# Antibody Fv substitutions against an ACB domain-containing protein

The target was the ACB domain-containing protein from *Oopsacas minuta*.

Target sequence: MATAGDLAANFQKAADFIRSLPPEGSIQPSQELKLKYYSHYKQATIGKCDMPRPGMLDFTGKAKWDAWNALGDMSKDVAMREYIKIMVASMSENEKTPASEALLKELSEFLKV

Starting Fv, numbered sequentially along each chain: VH: QVQLVQSGAEVKKPGSSVKVSCKASGGTDLFPSFSWVRQAPGQGLEWMGSILVLLDMINYAQKFQGRVTITADESTSTAYMELSSLRSEDTAVYYCAREEDFNDLHWGQGTLVTVSS VL: DIQMTQSPSSVSASVGDRVTITCRASQGDSHGYNWYQQKPGKAPKLLIYAASNLQSGVPSRFSGSGSGTDFTLTISSLQPEDFATYYCQQNITGPTFGQGTKVEIK

The two are predicted to dock like this:
Amino acid sequence: MATAGDLAANFQKAADFIRSLPPEGSIQPSQELKLKYYSHYKQATIGKCDMPRPGMLDFTGKAKWDAWNALGDMSKDVAMREYIKIMVASMSENEKTPASEALLKELSEFLKV
Amino acid sequence: QVQLVQSGAEVKKPGSSVKVSCKASGGTDLFPSFSWVRQAPGQGLEWMGSILVLLDMINYAQKFQGRVTITADESTSTAYMELSSLRSEDTAVYYCAREEDFNDLHWGQGTLVTVSS
Amino acid sequence: DIQMTQSPSSVSASVGDRVTITCRASQGDSHGYNWYQQKPGKAPKLLIYAASNLQSGVPSRFSGSGSGTDFTLTISSLQPEDFATYYCQQNITGPTFGQGTKVEIK
Repeated sequence: MATAGDLAANFQKAADFIRSLPPEGSIQPSQELKLKYYSHYKQATIGKCDMPRPGMLDFTGKAKWDAWNALGDMSKDVAMREYIKIMVASMSENEKTPASEALLKELSEFLKV
Repeated sequence: QVQLVQSGAEVKKPGSSVKVSCKASGGTDLFPSFSWVRQAPGQGLEWMGSILVLLDMINYAQKFQGRVTITADESTSTAYMELSSLRSEDTAVYYCAREEDFNDLHWGQGTLVTVSS
Repeated sequence: DIQMTQSPSSVSASVGDRVTITCRASQGDSHGYNWYQQKPGKAPKLLIYAASNLQSGVPSRFSGSGSGTDFTLTISSLQPEDFATYYCQQNITGPTFGQGTKVEIK
């Protein structure tokens, strides 16, 4: 039976893997997918979007804000689980390394519980 | 603490190009943006463009469209601004700025670019 | 682009004075406007974001107000370190700045 600690730990593993992707590698998420990672990460760590829409120099930061704000009242735990699901689905469709295969198997098994 | 260090002052001839760098250290934001703002002597501030690094979203001010290229190298936390076809009117201090998620805006020290024949 | 008209262009004031700077945008319905302070030879510093939110570390004598097309920065009691140039800035489209207001020692 999965616990809250198991969810947080597996969420962090997924997030660390995505953060470690090489900027020029063969595994490059689309803009849409990057926004899904960003929004679910913010929802998982902060919760509901609590910032005013970006109003500084980068007015294009609206895409980041809109993606996060669209998750509404999604709970932190649900956001963590969705992040893992998005990572597993996306990485299953790409070229795999031994490290990524092991992590995908681990996270896929976690999601079944 | 985010710190931004820009490349040194440059003297350029009309028609040439300049590329200014801006290296960030200490940032914690996973999806930072860099913006470039210039200020001609005795004049106000003028936004040139911004890049949202990991999303590859770049926007340029219409005035500079076609002459400015903004890029970033995530591995070195460095943003670049290249301005081509320089004219005397492009003499200015060029600032980079980095925006963190939580309403936290940091500026580089500025880079003077002088365009003279 | 949205044009920003700032007034006055300069203010001659004494320590302790109340200073008010206004900014008018050519179009309304913005999310709010930012205010920056700039001292000679230095980069701008954000004071106020989204019309009225005070940036962390900025003294409470600074305040912002307004909505739509008309925005105001107020310094309730001017201090020696407040002599600088102030800029408003809109963020709805490509950012544009007001022309600046220089606050000088009387």

All structures and binding effects described here were computed, and none was measured.

## Design 1: VH Leu54Glu, VH Phe102Tyr and VL Gly94Ile

Together, VH Leu54Glu, VH Phe102Tyr and VL Gly94Ile left predicted binding about the same. In CDR-H3, Tyr102 kept the contact with target Met51 and added a hydrogen bond to target Asp50. VL Ile94 settled against target Phe59, and VH Glu54 preserved a backbone hydrogen bond to target Lys34, but VH Leu30 lost contact with target Tyr41. The starting Fv remained the reference, the best design so far.

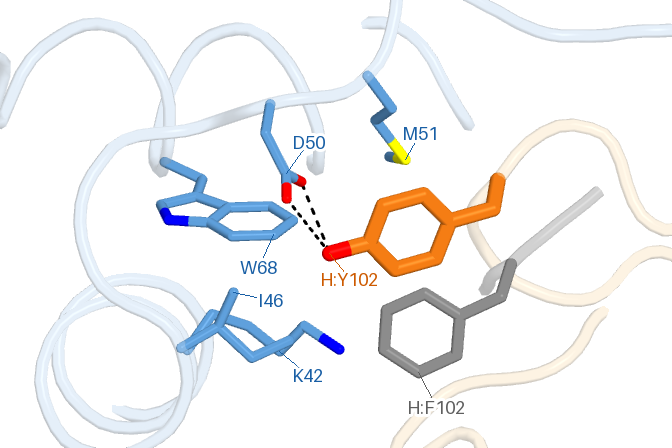
VH Phe102Tyr, with the old side chain gray, the new one orange, and target residues including Asp50, Met51 and Trp68 blue. Only one of the repeated predictions is pictured each time, with dashes for its possible hydrogen bonds; the discussion ignores those that don't recur across predictions.

## Design 2: VH Ser50Val and VL Gln89Tyr

VH Ser50Val with VL Gln89Tyr made a poorer predicted binder and was dropped. VH Ser50 in CDR-H2 and VL Gln89 in CDR-L3 had hydrogen-bonded to the backbone of a target loop, at Leu57 and Met56 respectively. Valine lacks a hydroxyl and tyrosine may have crowded the loop, but the variant could not be placed reliably enough to confirm either cause.

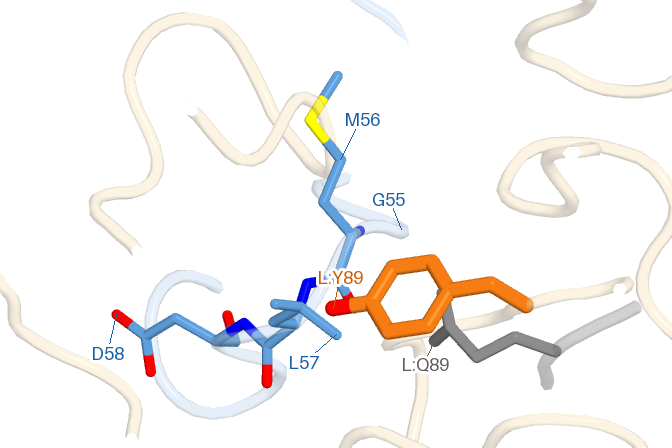
VL Gln89Tyr, overlaid on the reference pose beside target Gly55, Met56, Leu57 and Asp58.

## Design 3: VL Thr93Val and VL Gly94Met

The modelled interface neither improved nor deteriorated appreciably with VL Thr93Val and VL Gly94Met. Both CDR-L3 positions had only grazed target Phe59. Valine still did, while methionine lay against the ring. As in design 1, extra packing there came with no net benefit, and the reference stood.

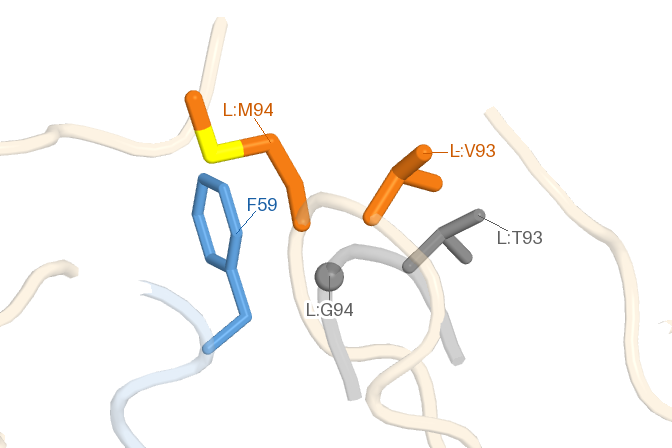
VL Thr93Val and VL Gly94Met next to target Phe59.

## Design 4: VH Leu30Phe and VL Asn34Gln

Pairing VH Leu30Phe with VL Asn34Gln was computed to be roughly neutral, and neither was kept. The larger CDR-H1 side chain reached target Arg19 as well as Tyr41, and the longer CDR-L1 amide met target Met56 more closely. Loss of the salt bridge between VH Asp29 and target Lys64 may have offset this.

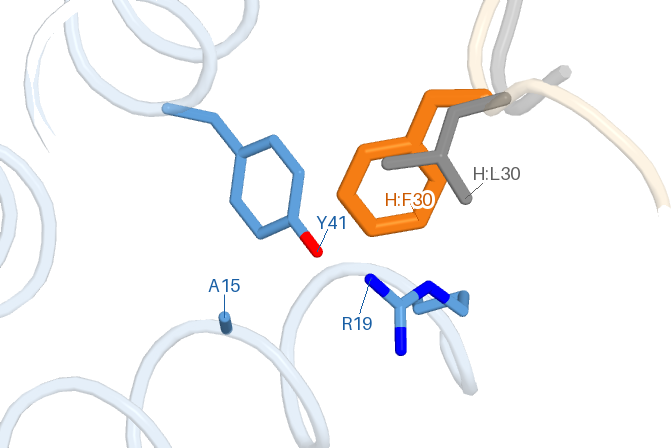
VH Leu30Phe with target Ala15, Arg19 and Tyr41.

## Design 5: VH Asp101Glu and VL Gly32Asp

With VH Asp101Glu and VL Gly32Asp, the Fv was predicted to bind more tightly. In CDR-H3, Asp101 had formed a salt bridge with target Lys42. Glutamate, one methylene longer, kept it, bridged to target Lys64 too, and hydrogen-bonded to target Tyr38. In CDR-L1, where glycine had made no lasting contact, Asp32 paired with target Lys62.

VH Asp29 gave up its own bridge to target Lys64. Better placement of acids among the lysines probably explained the gain, though neither substitution was tested alone. Both entered the new reference.

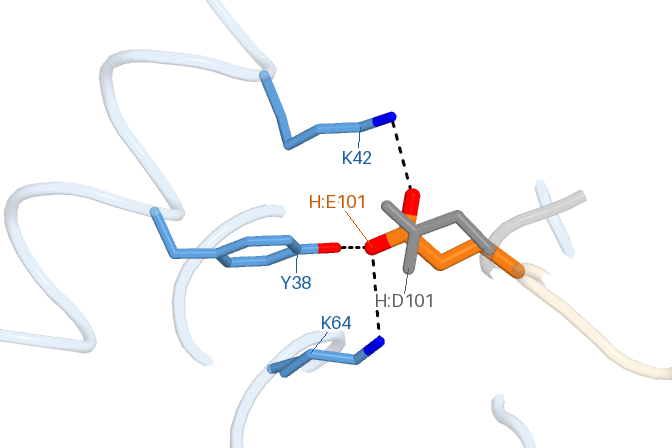
VH Asp101Glu among target Tyr38, Lys42 and Lys64.

## Design 6: VH Phe102Leu

VH Phe102Leu alone was computed to be unfavorable. The phenyl ring had nestled among target Met51, Pro54, Lys64, Trp65 and Trp68. No dependable pose emerged for the variant, but the smaller, nonaromatic leucine probably filled this tryptophan-lined site less well. Phenylalanine stayed.

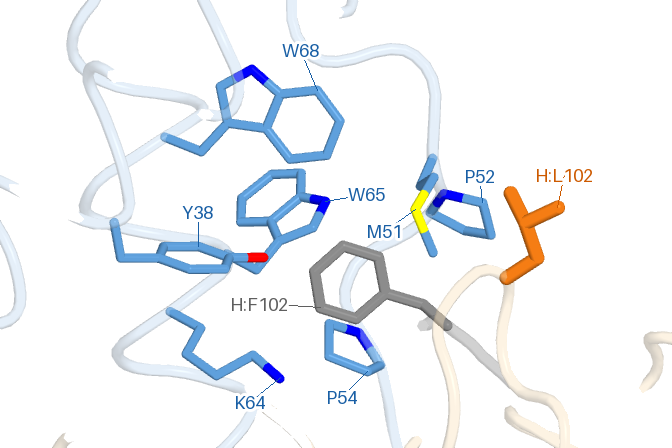
VH Phe102Leu with target residues including Met51, Pro54, Trp65 and Trp68.

## Design 7: VH Asn59Phe and VL Ile92Phe

The modelled interface deteriorated with VH Asn59Phe and VL Ile92Phe, so the reference held. VH Asn59 had rested against target Phe59, while VL Ile92 had brushed target Phe59 and Lys62. There may have been too little room for the added rings, although the variant's placement was too uncertain to tell.

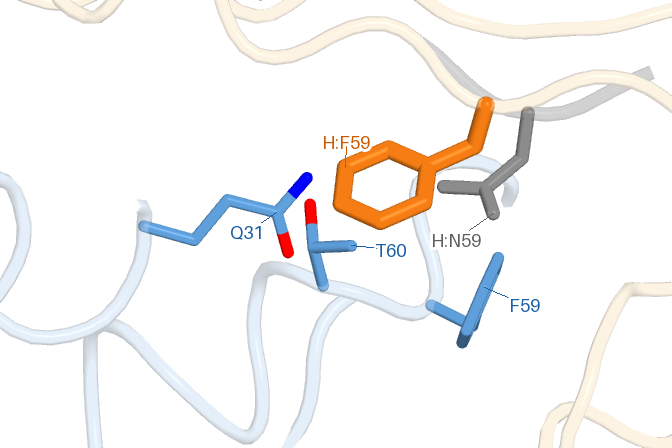
VH Asn59Phe near target Gln31, Phe59 and Thr60.

## Design 8: VH Leu54Gly and VL Gly94Thr

VH Leu54Gly and VL Gly94Thr produced a better predicted binder, which became the reference. Removing the CDR-H2 leucine ended a marginal contact with target Arg19, and threonine skimmed target Phe59 much as glycine had. Elsewhere, VH Asn103 gained a hydrogen bond to the backbone of target Gly55. The contacts of the substituted residues themselves did not explain the improvement.

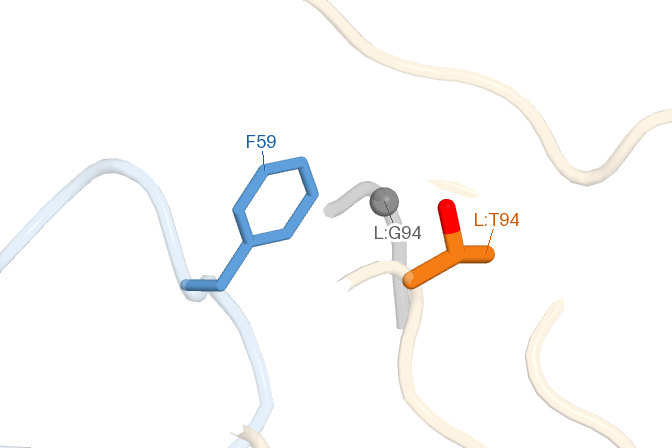
VL Gly94Thr beside target Phe59.

## Design 9: VH Phe102Val and VL Pro95Asp

The design carrying VH Phe102Val and VL Pro95Asp was predicted to bind far more weakly and was discarded. Valine offered even less than leucine to the site around target Trp65 and Trp68. Aspartate put a charge where the CDR-L3 proline had lain against target Leu57 and Phe59. Either could have disrupted hydrophobic packing, but no reliable structure was available to check.

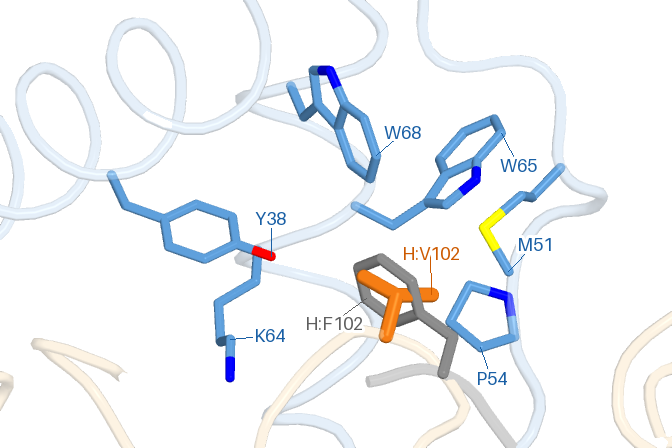
VH Phe102Val with target residues including Met51, Lys64, Trp65 and Trp68.

## Design 10: VL Asn91Ala

VL Asn91Ala made little difference to predicted binding and was not adopted. Alanine lost this CDR-L3 residue's hydrogen bonds to the backbone of target Met56 and Phe59, along with its packing against the latter. It still lay against target Gly55 and Met56, and its main chain still bonded to target Lys62. The amide's bonds apparently contributed little net, perhaps because burying a polar group carries its own cost.

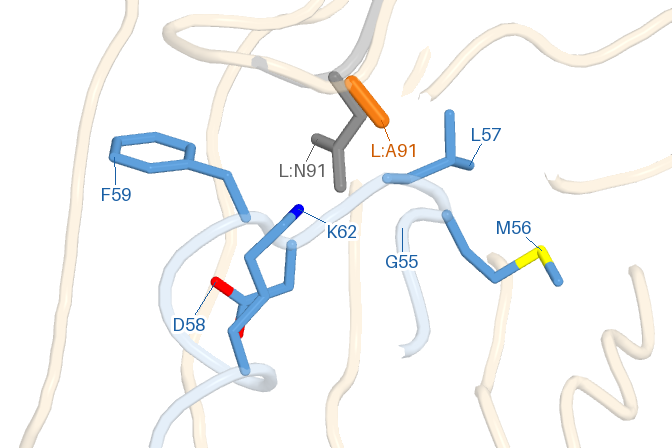
VL Asn91Ala alongside target Gly55 through Phe59 and Lys62.

## Design 11: VH Ser35Ile, VH Asp56Gly and VH Ile58Leu

The modelled interface improved with VH Ser35Ile, VH Asp56Gly and VH Ile58Leu. Where serine in CDR-H1 had touched target Leu57, the bulkier isoleucine also reached target Asp58. In CDR-H2, Gly56 made a backbone hydrogen bond to target Lys34, which aspartate had only grazed, and Leu58 came just within reach of target Gln31.

The surroundings shifted too. VH Trp47 met target Phe59, and VH Glu99 bonded to the backbone of target Leu57 and Asp58, while VH Ser50 lost its contacts with that pair. A snugger fit around the loop was plausible, but no single substitution could be credited. All three were carried forward.

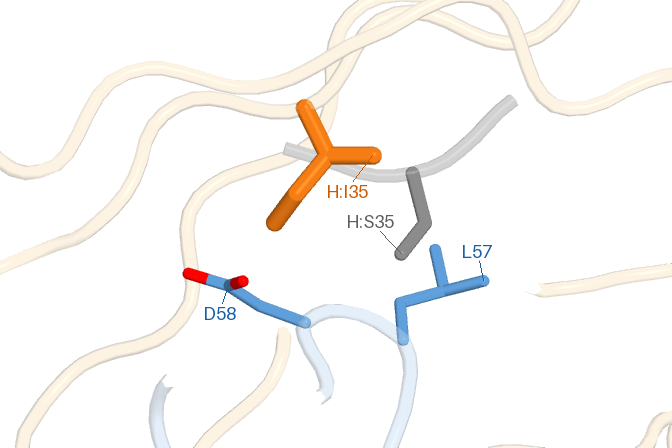
VH Ser35Ile next to target Leu57 and Asp58.

## Design 12: VH Ser33Glu

On its own, VH Ser33Glu was computed to be favorable, and it joined the reference. The CDR-H1 serine had hydrogen-bonded to target Asp58. Glutamate stretched along target Asp58, Phe59 and Thr60, bonding to the backbone of the last two and to the threonine hydroxyl. These bonds apparently outweighed both the nearby negative charge of target Asp58 and the loss of VL Asn91 and VL Pro95 contacts with target Phe59.

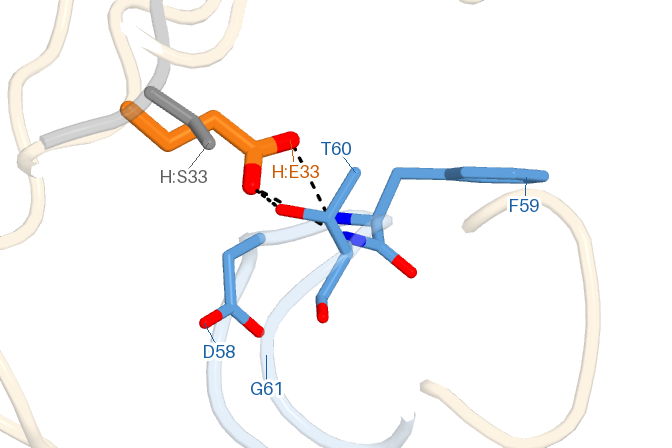
VH Ser33Glu with target Asp58, Phe59, Thr60 and Gly61.

## Design 13: VH Leu55Ile and VL Asn34Arg

VH Leu55Ile plus VL Asn34Arg gave a far poorer predicted binder, leaving the reference unchanged. VH Leu55 had lain against target Lys34 and Tyr38, and VL Asn34 had hydrogen-bonded to the backbone of target Gly55 and Met56. A long, charged arginine might not fit where glutamine had been tolerated, and isoleucine's branching might have disturbed CDR-H2. Without a trustworthy pose, both ideas remained conjecture.

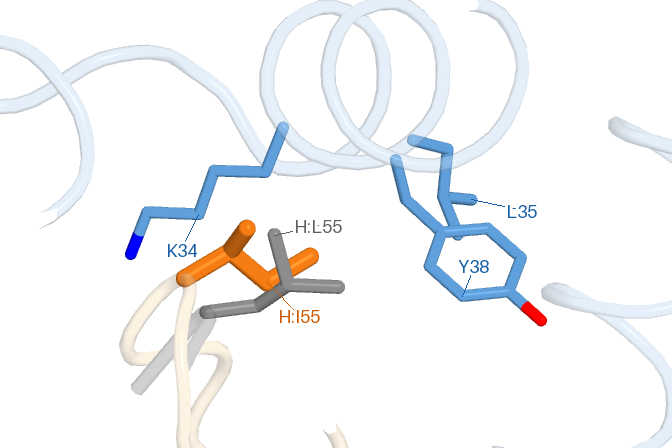
VH Leu55Ile near target Lys34, Leu35 and Tyr38.

## Design 14: VH Glu33Ser, VH Asn103Thr and VL Ser30Ala

Combining VH Glu33Ser, VH Asn103Thr and VL Ser30Ala was computed to be unfavorable, and none was retained. Serine recovered its bond to target Asp58 but surrendered those to target Phe59 and Thr60. In CDR-H3, threonine lost asparagine's bond to the target Gly55 backbone and its close packing with target Pro54 and Met56. VL position 30 had no persistent contact either way. The result agreed with design 12, although the CDR-H3 change could also have contributed.

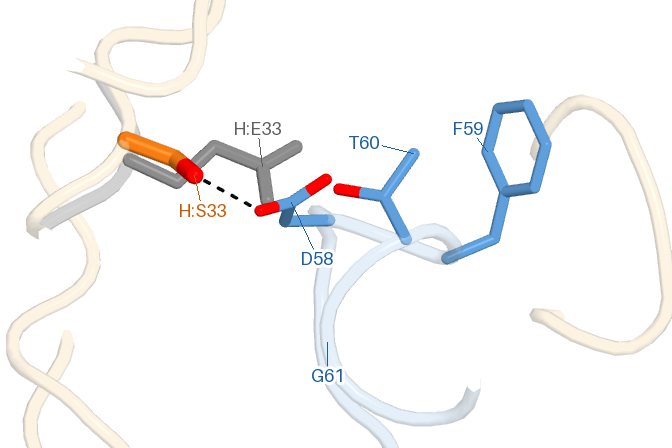
VH Glu33Ser beside target Asp58 through Gly61.

## Design 15: VH Leu52Asp and VH Glu99Arg

With VH Leu52Asp and VH Glu99Arg, the modelled interface deteriorated sharply, and the pair was set aside. Both formed new salt bridges, VH Asp52 with target Lys64 and VH Arg99 with target Asp58. However, leucine's packing against target Thr60 vanished, and glutamate's bonds to the backbone of target Leu57 and Asp58 gave way to an arginine bond to that of target Met56. VH Glu33 also shifted from target Phe59 toward target Gly61 and Lys64. Charge pairing seemingly could not replace the original fit around the loop.

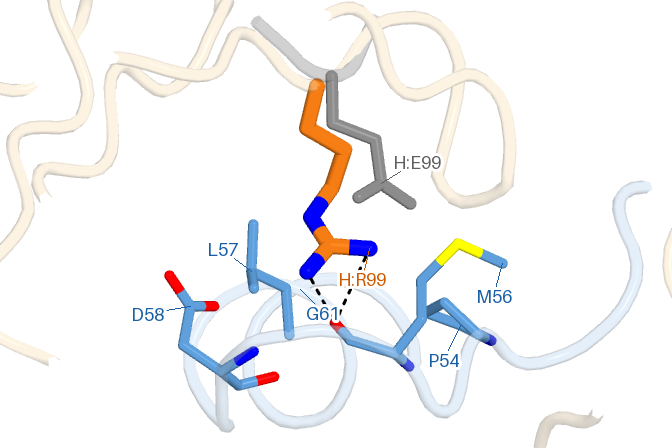
VH Glu99Arg with target residues including Met56, Leu57 and Asp58.

## Design 16: VH Leu30Glu and VH Pro32Gly

Predicted binding held about level after VH Leu30Glu and VH Pro32Gly. Leucine's packing with target Arg19 and Tyr41, and its backbone bond to that arginine, were exchanged for a salt bridge to target Arg19. Neither residue at VH position 32 engaged the target consistently. The trade appeared even, and the reference was kept.

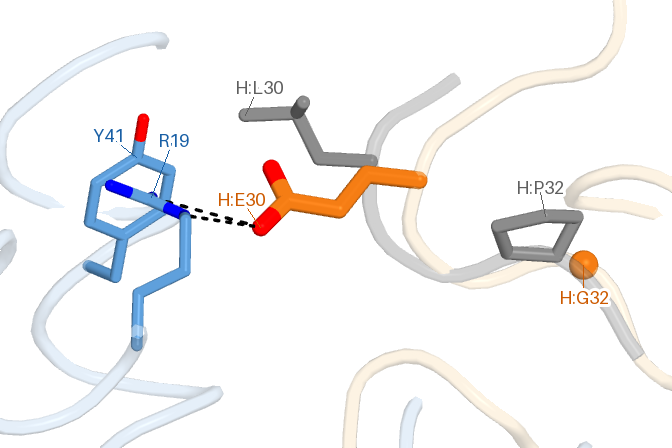
VH Leu30Glu and VH Pro32Gly with target Arg19 and Tyr41.

## Design 17: VH Leu30Glu, VH Ile35Ser and VH Asn103Ser

An Fv with VH Leu30Glu, VH Ile35Ser and VH Asn103Ser was predicted to bind more weakly and was not taken further. This time VH Glu30 hydrogen-bonded to target Tyr41. VH Ser35 no longer reached target Asp58, VH Ser103 lost the bond to target Gly55, and VH Trp47 let go of target Leu57. Since VH Glu30 had been tolerated in design 16, the serines were the likelier cause.

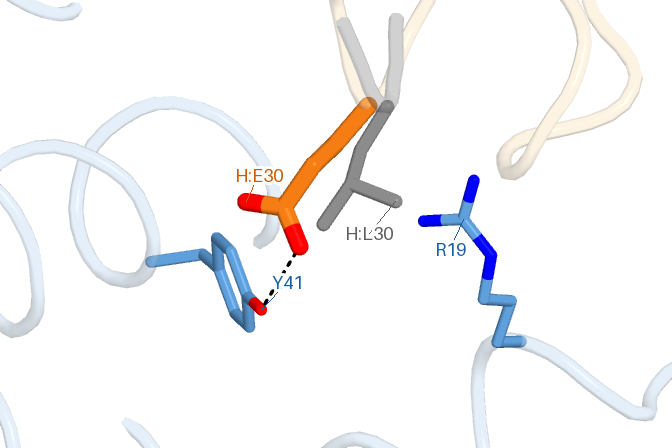
VH Leu30Glu near target Arg19 and Tyr41.

## The final design

Design 12 was the best overall, a far better predicted binder than the starting Fv, with an interface modelled at moderate confidence. It carried Ser33Glu, Ser35Ile, Leu54Gly, Asp56Gly, Ile58Leu and Asp101Glu in VH, and Gly32Asp and Gly94Thr in VL.

Final sequence: VH: QVQLVQSGAEVKKPGSSVKVSCKASGGTDLFPEFIWVRQAPGQGLEWMGSILVGLGMLNYAQKFQGRVTITADESTSTAYMELSSLRSEDTAVYYCAREEEFNDLHWGQGTLVTVSS VL: DIQMTQSPSSVSASVGDRVTITCRASQGDSHDYNWYQQKPGKAPKLLIYAASNLQSGVPSRFSGSGSGTDFTLTISSLQPEDFATYYCQQNITTPTFGQGTKVEIK

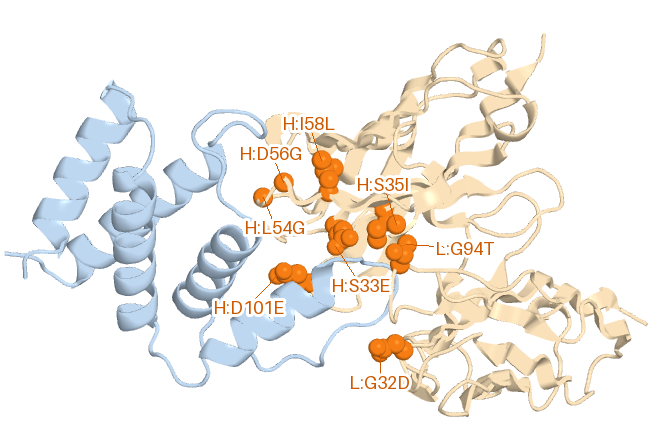
The whole final complex, with the target pale blue, the binder pale orange, and side chains that differ from the start as orange spheres.

## What the predictions favored

The predictions favored a close fit around target Gly55 to Thr60. Hydrophobic side chains enclosed target Leu57, notably VH Ile35, Trp47, Leu105 and Trp107 and VL Pro95 and Phe97, while VL Leu46 and Tyr49 covered target Met56. Polar side chains held that segment's backbone: VH Glu33, Glu99 and Asn103 and VL Asn34 and Gln89. Of the adopted substitutions, only VH Ser33Glu was tested in isolation.

Beyond that loop, the models preferred an aromatic ring at VH position 102, against target Trp65 and Trp68. They also favored acids that could reach the target's lysines, with VH Glu101 serving target Lys42 and Lys64, and VL Asp32 serving target Lys62. VH position 30 tolerated varied side chains, and VL position 91 tolerated alanine.

The changes to avoid were an aliphatic residue at VH position 102 and, on the evidence of combined substitutions only, added bulk or charge tight against the loop, or removal of side chains bonded to its backbone. Extra packing at target Phe59 brought no clear predicted benefit, and new salt bridges did not rescue a design that disturbed the hold on the loop.